Side-chain swaps in a nanobody against a Bacillaceae AP2 domain-containing protein

The surface that this nanobody covers on its target, an AP2 domain-containing protein from Bacillaceae, is made largely of loops, with a few residues from a helix and from strands. It combines aromatic and aliphatic side chains with several acidic ones. All structures and changes in binding described here come from computation, and none from measurement.

Target sequence: MTSNLYQAKAGDGFKMTGMNRRNSFFSTPKEAVSEALALKEKMDKRYENGIEWDYNGKMTGSTNKMKILRGYLNGDRESVAFYLQIVTVKNQKEKVSVVSPKKPKTVSSKDKEVLNKVIKLLK

Starting nanobody: QLQLVESGGGLVQAGGSMRLSCAASGTISNMGVGWHRQAPGKQRELVAKILGKYPDYDDSVKGRFTISRDNTKNTVYLQMNSLKVEDTAVYYCAALLRREGDQFYWGQGTQVTVSS

Computed backbone of the complex, before any changes:
């Protein structure tokens, strides 16, 4: 049964909801990761590409709220972690906005690896 | 245990300015630091934060408030200009240390009252 919907968030821990398009849901994990990568692109721009993303780190959290990538300002792992998160929304009964994702301007090979891992983990 | 102590709050006329200070008992240079506020009957909300040299602000205060820090004094500041009655709240200093679960250290709060 594939009635799940997905949301994408980017954050740094200070805003519990993270950065996202308000009330936007995606029908597939792939779409949600595309949105997350577009959010990452905005965050990289905001921080002048000073976030060093840890592509070797493990994905953490529950499958319903999975942090798929973490980054650290200037690589300082003792600092607050930036993150991308995919939220799985099960059994959504209310009518919601199922939308097309924003697309990042560029997608690195490392970002594609994250996408592929997320698709395998979210069924 | 890191302690945060806010000061500088009080009563101010609308259109006026006020500077809040938050003194930390230890080094905060590697932390995310910020200011939250809570108006009566409302949830605590993020007002401003600074990570490294990068400040960020809630839209309601952008252009009016400025967050900064002085790492030599382990102190965080919030400069508040063009104050409005709706800025009335208890303002809390917060520090976010790298931790599982995004644990905050909180100050006791300082009252800011903006009168018309």
């Amino acid at each position: 049964m594939t009635s799940n919907l997905y949301q994408a968030k980017a954050g740094d821990g200070f805003k519990m909801t993270g950065m996202n398009r308000r009330n936007s849901f995606f029908s597939t994990p792939k779409e949600a990761v595309s949105e997350a990568l577009a959010l990452k692109e905005k965050m990289d721009k905001r921080y002048e590409n000073g976030i060093e993303w840890d592509y070797n780190g493990k994905m953490t959290g529950s499958t319903n709220k999975m942090k798929i990538l973490r980054g650290y300002l200037n690589g300082d792992r003792e600092s607050v972690a930036f993150y991308l998160q995919i939220v799985t929304v099960k059994n959504q009964k209310e009518k919601v906005s199922v939308v097309s994702p924003k697309k990042p301007k560029t997608v690195s090979s490392k970002d594609k690896e994250v996408l592929n891992k997320v698709i395998k983990l979210l069924k | 245990q890191l302690q945060l102590v806010e000061s500088g709050g009080g009563l101010v006329q609308a259109g006026g300015s006020m500077r809040l200070s938050c003194a930390a008992s230890g080094t905060i240079s590697n932390m995310g630091v910020g200011w939250h506020r809570q108006a009566p009957g409302k949830q605590r909300e993020l007002v401003a934060k600074i990570l490294g040299k990068y400040p960020d602000y809630d839209d309601s205060v952008k252009g009016r408030f400025t967050i900064s820090r002085d790492n030599t004094k382990n102190t965080v500041y919030l400069q508040m200009n063009s104050l409005k009655v709706e800025d009335t709240a208890v303002y809390y200093c917060a520090a976010l240390l790298r931790r599982e679960g995004d644990q905050f250290y909180w100050g006791q709060g300082t009252q800011v009252t903006v009168s018309s």

Residues are numbered sequentially along each chain, not by an antibody scheme. In the starting model, target F14 is surrounded by binder H36 and L46 from the framework, K49 and L51 from CDR2, and L96 and F104 from CDR3. Binder K49, K53 and R98 form salt bridges with target D12, E48 and E78, respectively. Each mutant is made from, and compared with, the best design so far, called the incumbent. All swaps are in the binder.

1. The mutant with K49->V, P55->Q and L96->Y ranks far lower than the starting design. In the incumbent, K49 pairs with target D12 and lies against F14, the backbone of binder P55 hydrogen-bonds to target R46, and binder L96 rests on target G13, F14 and V80. The mutant cannot be placed reliably, so its contacts are unknown. Valine cannot keep the salt bridge and tyrosine may crowd the target loops, but these effects are not separated.

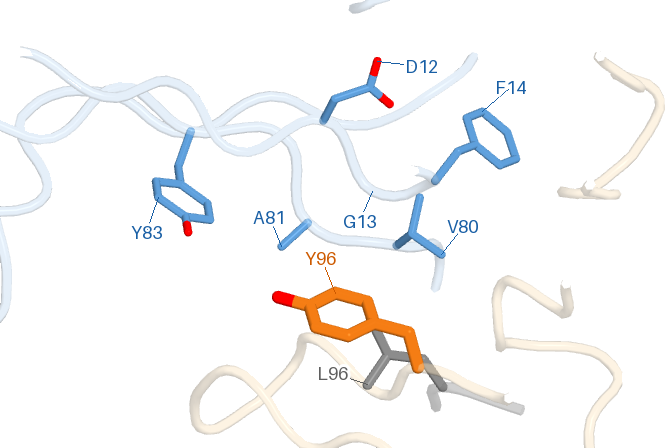
L96->Y beside target G13, F14 and V80, with the old side chain in gray, the new one in orange and target residues in blue. Throughout, dashed lines are the polar contacts of just the one model drawn; the text follows the consensus of the predictions, so the two can differ.

2. Combining G52->I, L96->F and F104->E is predicted to be very harmful. Binder G52 only grazes target L73, whereas binder L96 and F104 both lie against target F14. No dependable binding geometry emerges for the mutant. A carboxylate is plausibly a poor substitute for a phenyl ring beside F14, although the added bulk at the other two positions could also contribute.

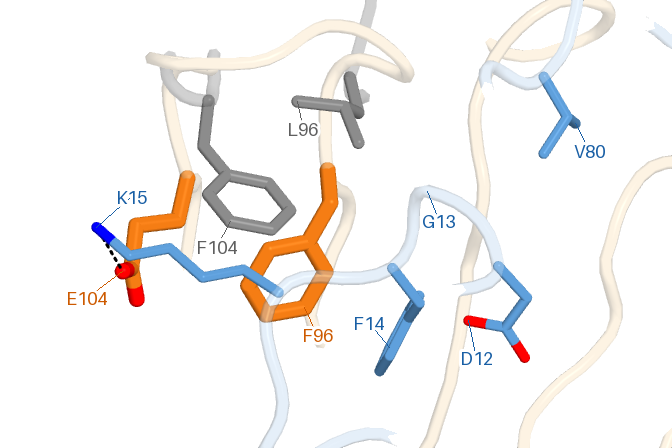
L96->F and F104->E, with target G13, F14 and V80.

3. With D56->N, L96->F and F104->H, predicted affinity is much lower. Binder D56 has only marginal contact with target R46, while the other swaps again alter two hydrophobic partners of target F14. The mutant's position on the target is uncertain. Histidine keeps a ring but is more polar, and the shared L96->F could underlie both this result and the previous one.

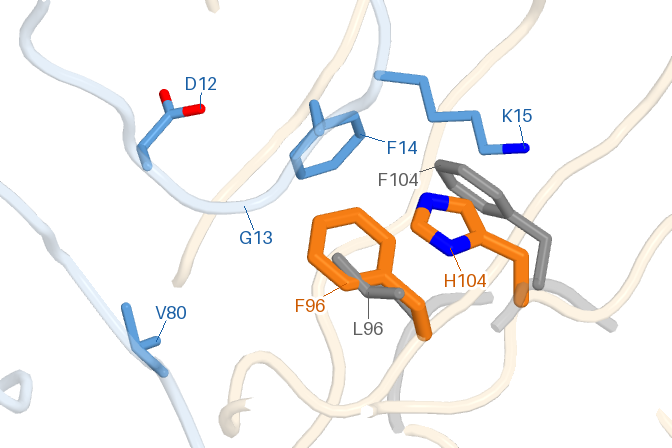
L96->F and F104->H near target D12 to K15 and V80.

4. The swaps L51->W, K53->Y and R98->Q are predicted to be harmless together, ranking about level with the incumbent, which is retained. Like the leucine, W51 contacts target D12, F14, Y47 and F82, and it adds L73, S79, A81 and a hydrogen bond to the D12 backbone. Binder Y53 gives up the salt bridge to target E48 and finds no stable partner. Binder Q98 touches target E78 and S79 but lacks the charge to pair with E78. The broader reach of tryptophan may offset the lost salt bridges.

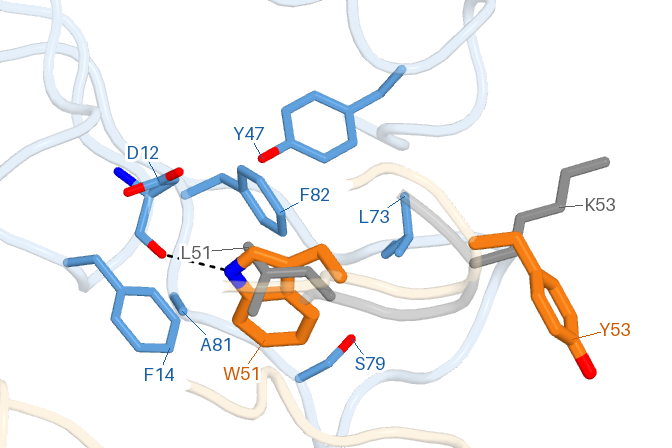
L51->W and K53->Y, with target D12, F14, Y47, L73 and F82.

5. The modelled interaction gets weaker with P55->T, D102->I and F104->E. Beforehand, binder P55 bonds through its backbone to target R46, binder D102 skims target K67, and binder F104 meets target F14. The new contacts cannot be assigned with confidence. As in mutant 2, a charge replaces a nonpolar partner of F14, which is a possible cause but not an isolated one.

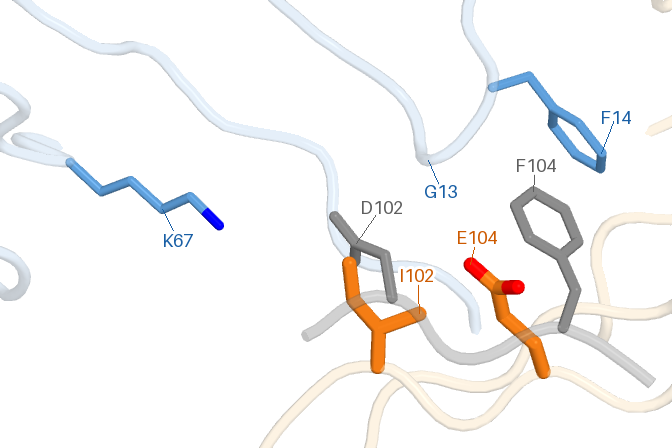
F104->E and D102->I, with target G13, F14 and K67.

6. On its own, G34->N in CDR1 is expected to reduce affinity. Glycine scarcely reaches target F14, whereas asparagine presses against it. Binder L46 then loses F14, and binder L51 exchanges target D12 and Y47 for L73. A new salt bridge between binder R99 and target E78 does not compensate. The added side chain probably takes up space needed to seat F14 among its other partners.

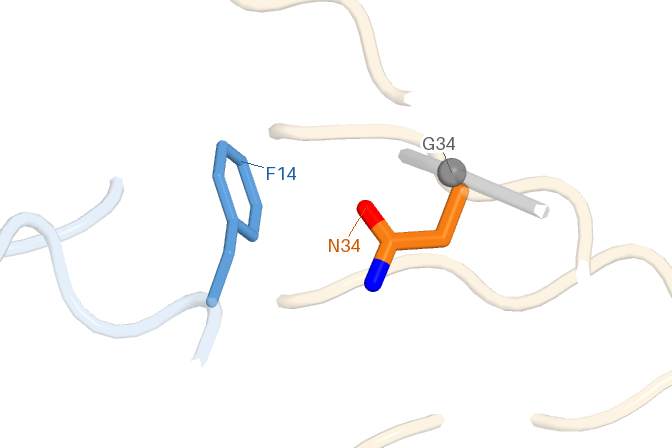
G34->N next to target F14.

7. A mutant carrying G32->M, Y54->G and F104->I ranks far lower. In the incumbent, Y54 lies against target Y47, E48 and L73 and hydrogen-bonds to E48, while binder G32 sits at the fringe of target F14 and V80. The mutant yields no trustworthy pose. Removing the tyrosine side chain, filling the space at position 32 and taking the F104 ring away from target F14 are all credible costs.

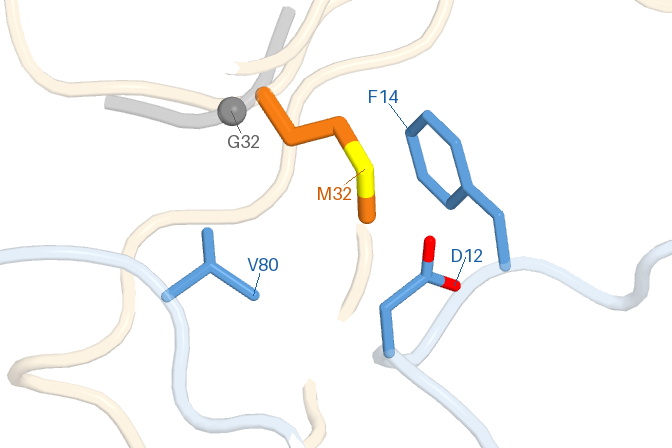
G32->M, with target D12, F14 and V80.

8. Together, L97->G, R99->Y and D102->P in CDR3 are predicted to be helpful, and this mutant becomes the incumbent. Position 97 goes from no stable contact to a glancing one with target V80, position 99 has no lasting partner before or after, and position 102 loses its faint contact with target K67. These contacts do not explain the gain. Glycine and proline may instead change the shapes that the loop prefers.

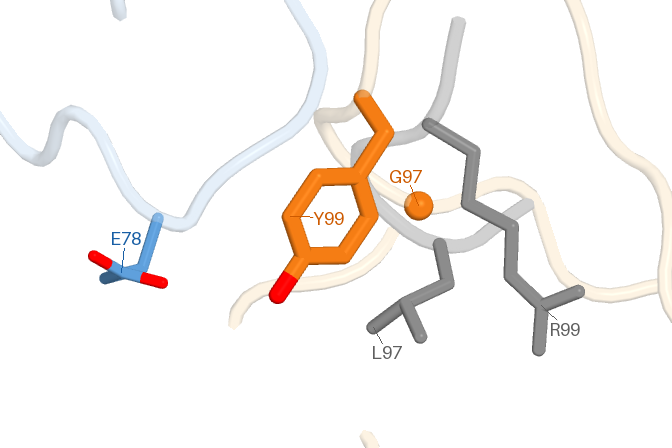
R99->Y and L97->G, with target E78.

9. Predicted affinity is higher with the single swap R98->N, which is carried forward. Arginine lies against target E78, forms a salt bridge with it and hydrogen-bonds to the backbone of target R77. Asparagine loses the salt bridge, keeps the other contacts and gains backbone-to-backbone hydrogen bonds with target E78 and S79. Binder Y99 also settles against E78. The shorter side chain seems to let the two main chains pair, which here appears more valuable than the ion pair.

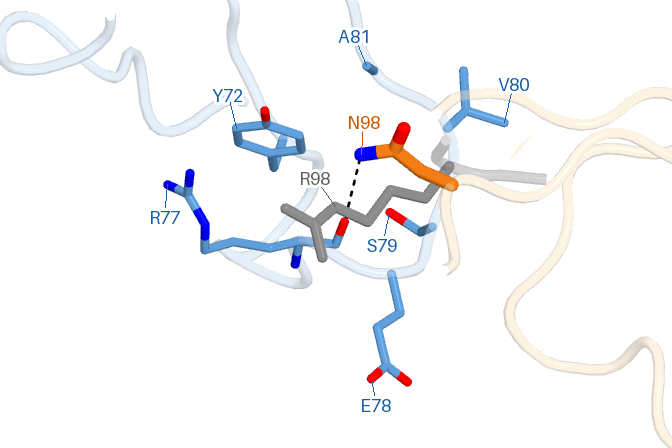
R98->N beside the target loop from R77 to A81.

10. With G32->A, N98->R and Y99->R, the modelled interaction gets much weaker. The restored R98 only brushes target E78 and S79, without the hydrogen bonds that N98 makes to that loop, and position 99 loosens its hold on E78. Binder A32 now presses on target F14, while binder L51 loses target D12, F14 and Y47. Undoing the previous swap probably explains part of the loss, and crowding by the new methyl group may add to it.

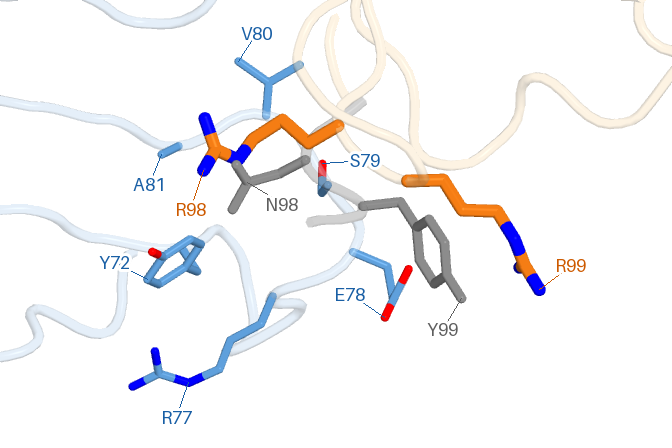
N98->R and Y99->R, with target R77, E78 and S79.

11. The set L51->V, G97->N and Y99->R is expected to enhance affinity and supplies the new incumbent. The smaller V51 keeps target V80 and F82 but releases D12, F14 and Y47. Binder N97, like the glycine, hardly meets target E78 and S79, whereas R99 adds a salt bridge to E78. Elsewhere, binder Y54 gains target L73 and binder D56 hydrogen-bonds to target T17, although binder Y54 and P55 lose target R46 and binder L96 loses target V80. Pairing a charge with E78 while retaining N98 is a plausible benefit, but no single swap can be credited.

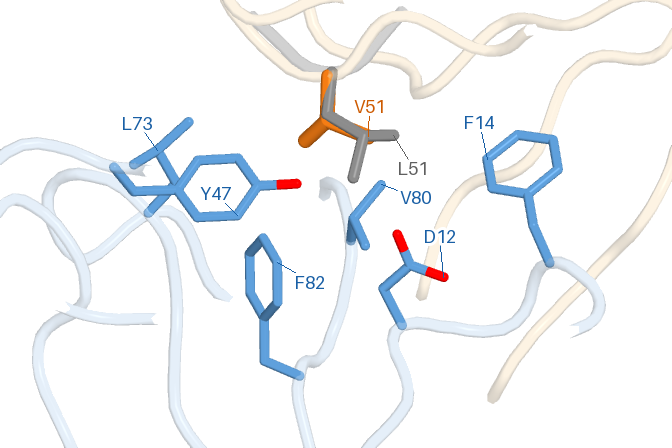
L51->V among target D12, F14, Y47, V80 and F82.

12. Introducing G34->M, L96->I and N98->H is predicted to be highly harmful. In the incumbent, G34 lies just at the edge of target F14, L96 contacts target G13 and F14, and N98 bonds to the target backbone from R77 to S79. No reliable arrangement is found for the mutant. Methionine may intrude on F14, as asparagine seems to in mutant 6, and the other swaps could disturb the fit to both target loops.

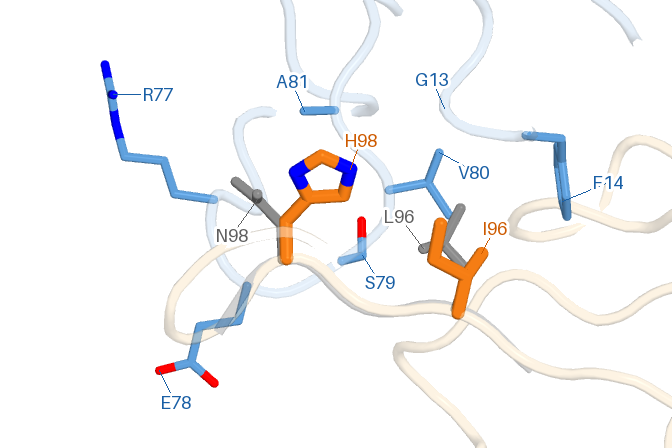
N98->H and L96->I, with target G13, F14 and R77 to A81.

13. Predicted affinity is far lower after G32->Y, L96->N and N97->D. Binder G32 and N97 make only light contacts beforehand, while L96 covers target G13 and F14. The mutant's placement is too uncertain to read. Chemically, it puts a bulky ring near F14, makes a hydrophobic contact polar and brings a negative charge near target E78, any of which could be unfavorable.

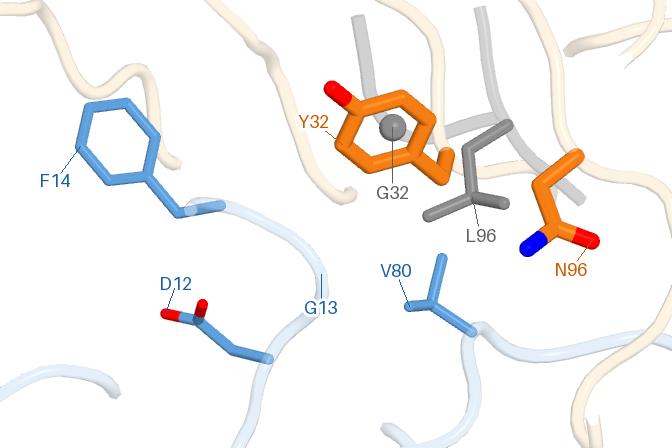
G32->Y and L96->N, with target G13, F14 and V80.

14. The combination M31->T, G32->V and K49->F ranks much lower. Binder M31 and G32 are at the margin of the incumbent's interface, whereas K49 forms a salt bridge with target D12 and rests on F14. The mutant has no well-defined pose. Phenylalanine cannot replace the lysine's charge, and a branched side chain may fit poorly at position 32.

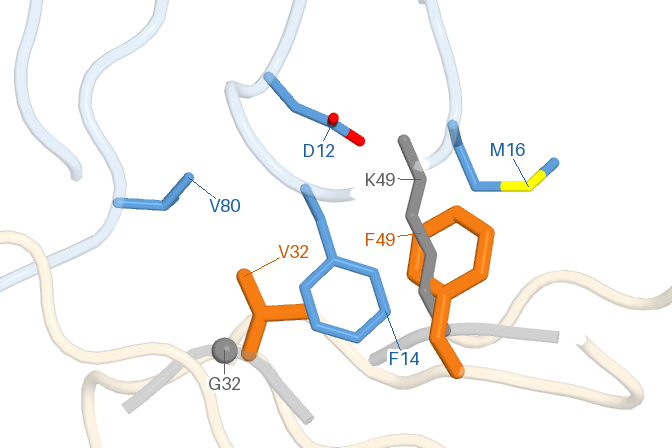
K49->F and G32->V, with target D12, F14, M16 and V80.

15. Making G32->V, N97->G and N98->R is expected to reduce affinity sharply. Valine contacts target G13, F14 and V80 more closely than glycine does, but binder V51 loses V80 and binder D56 loses its bond to target T17. Binder R98 merely skirts target E78 and V80, and the hydrogen bonds of N98 are gone. As in mutant 10, extra contact at position 32 comes with losses elsewhere, and its effect cannot be separated from that of N98->R.

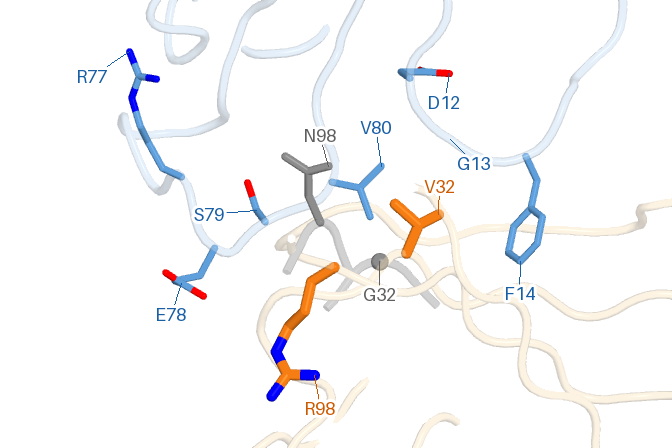
N98->R and G32->V, with target F14 and R77 to V80.

16. The modelled interaction gets far weaker with L96->N alone. Asparagine still touches target F14 but loses G13, and the nanobody shifts on the target. Binder N30 makes new contacts with target E78 to V80, while the hydrogen bonds from binder D56 to target T17 and from binder N98 to target R77 disappear. Because the two side chains are broadly similar in shape, leucine's nonpolar surface is probably what helps hold the pose.

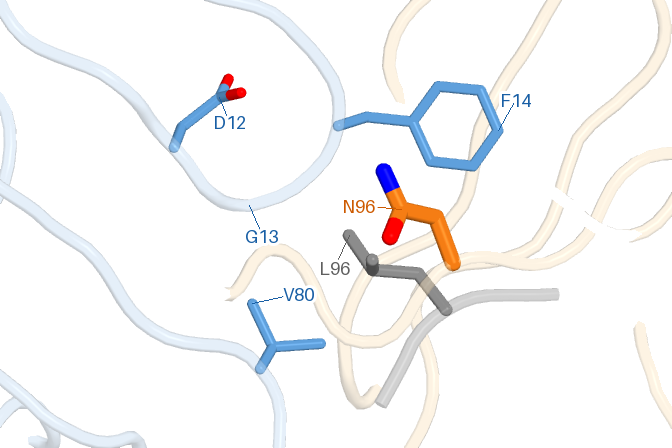
L96->N beside target D12, G13, F14 and V80.

17. Replacing three glycines, through G32->N, G34->R and G52->E, is predicted to be very harmful. In the incumbent, G32 and G34 lightly touch target F14, and G52 lightly touches target L73. The mutant cannot be positioned with confidence. Larger polar or charged side chains probably lack both room and suitable partners beside these hydrophobic residues.

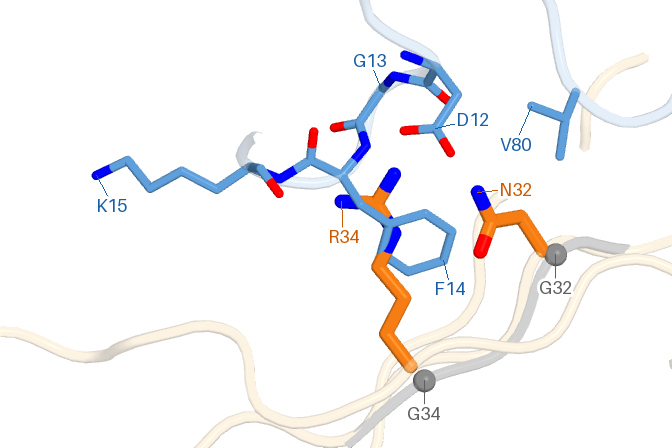
G32->N and G34->R near target F14 and V80, with the mutant laid onto the incumbent's pose.

The best design overall is mutant 11, which ranks far higher than the start and has a confidently predicted interface. It accumulates the swaps of mutants 8, 9 and 11. Because position 99 returns to arginine, the net changes are L51->V, L97->N, R98->N and D102->P.

Final nanobody: QLQLVESGGGLVQAGGSMRLSCAASGTISNMGVGWHRQAPGKQRELVAKIVGKYPDYDDSVKGRFTISRDNTKNTVYLQMNSLKVEDTAVYYCAALNNREGPQFYWGQGTQVTVSS

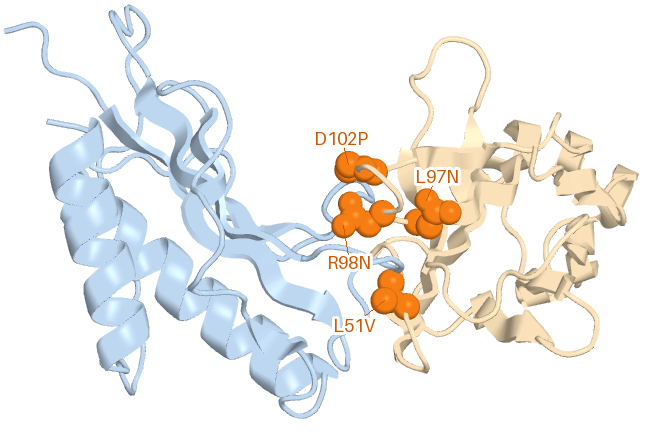
The whole final complex, with the target in pale blue, the binder in pale orange and side chains that differ from the start as orange spheres.

The predictions favor a binder that surrounds target F14 with H36, K49, L96 and F104 and pairs with the target backbone from R77 to S79. Single swaps give the clearest guidance: nonpolar leucine over asparagine at binder position 96, asparagine over arginine at 98, and glycine over asparagine at 34. Other preferences rest on combined swaps and modelled contacts. They are a hydrophobic residue at binder position 51, where size appears flexible, tyrosine at 54 against target Y47, E48 and L73, and positive charges at binder 49, 53 and 99 facing target D12, E48 and E78. The predictions argue against putting a polar residue at binder position 96 or enlarging G34. Less directly, they argue against enlarging G32 or G52 or replacing K49 or F104, since every mutant that does so ranks lower, though always with other swaps present.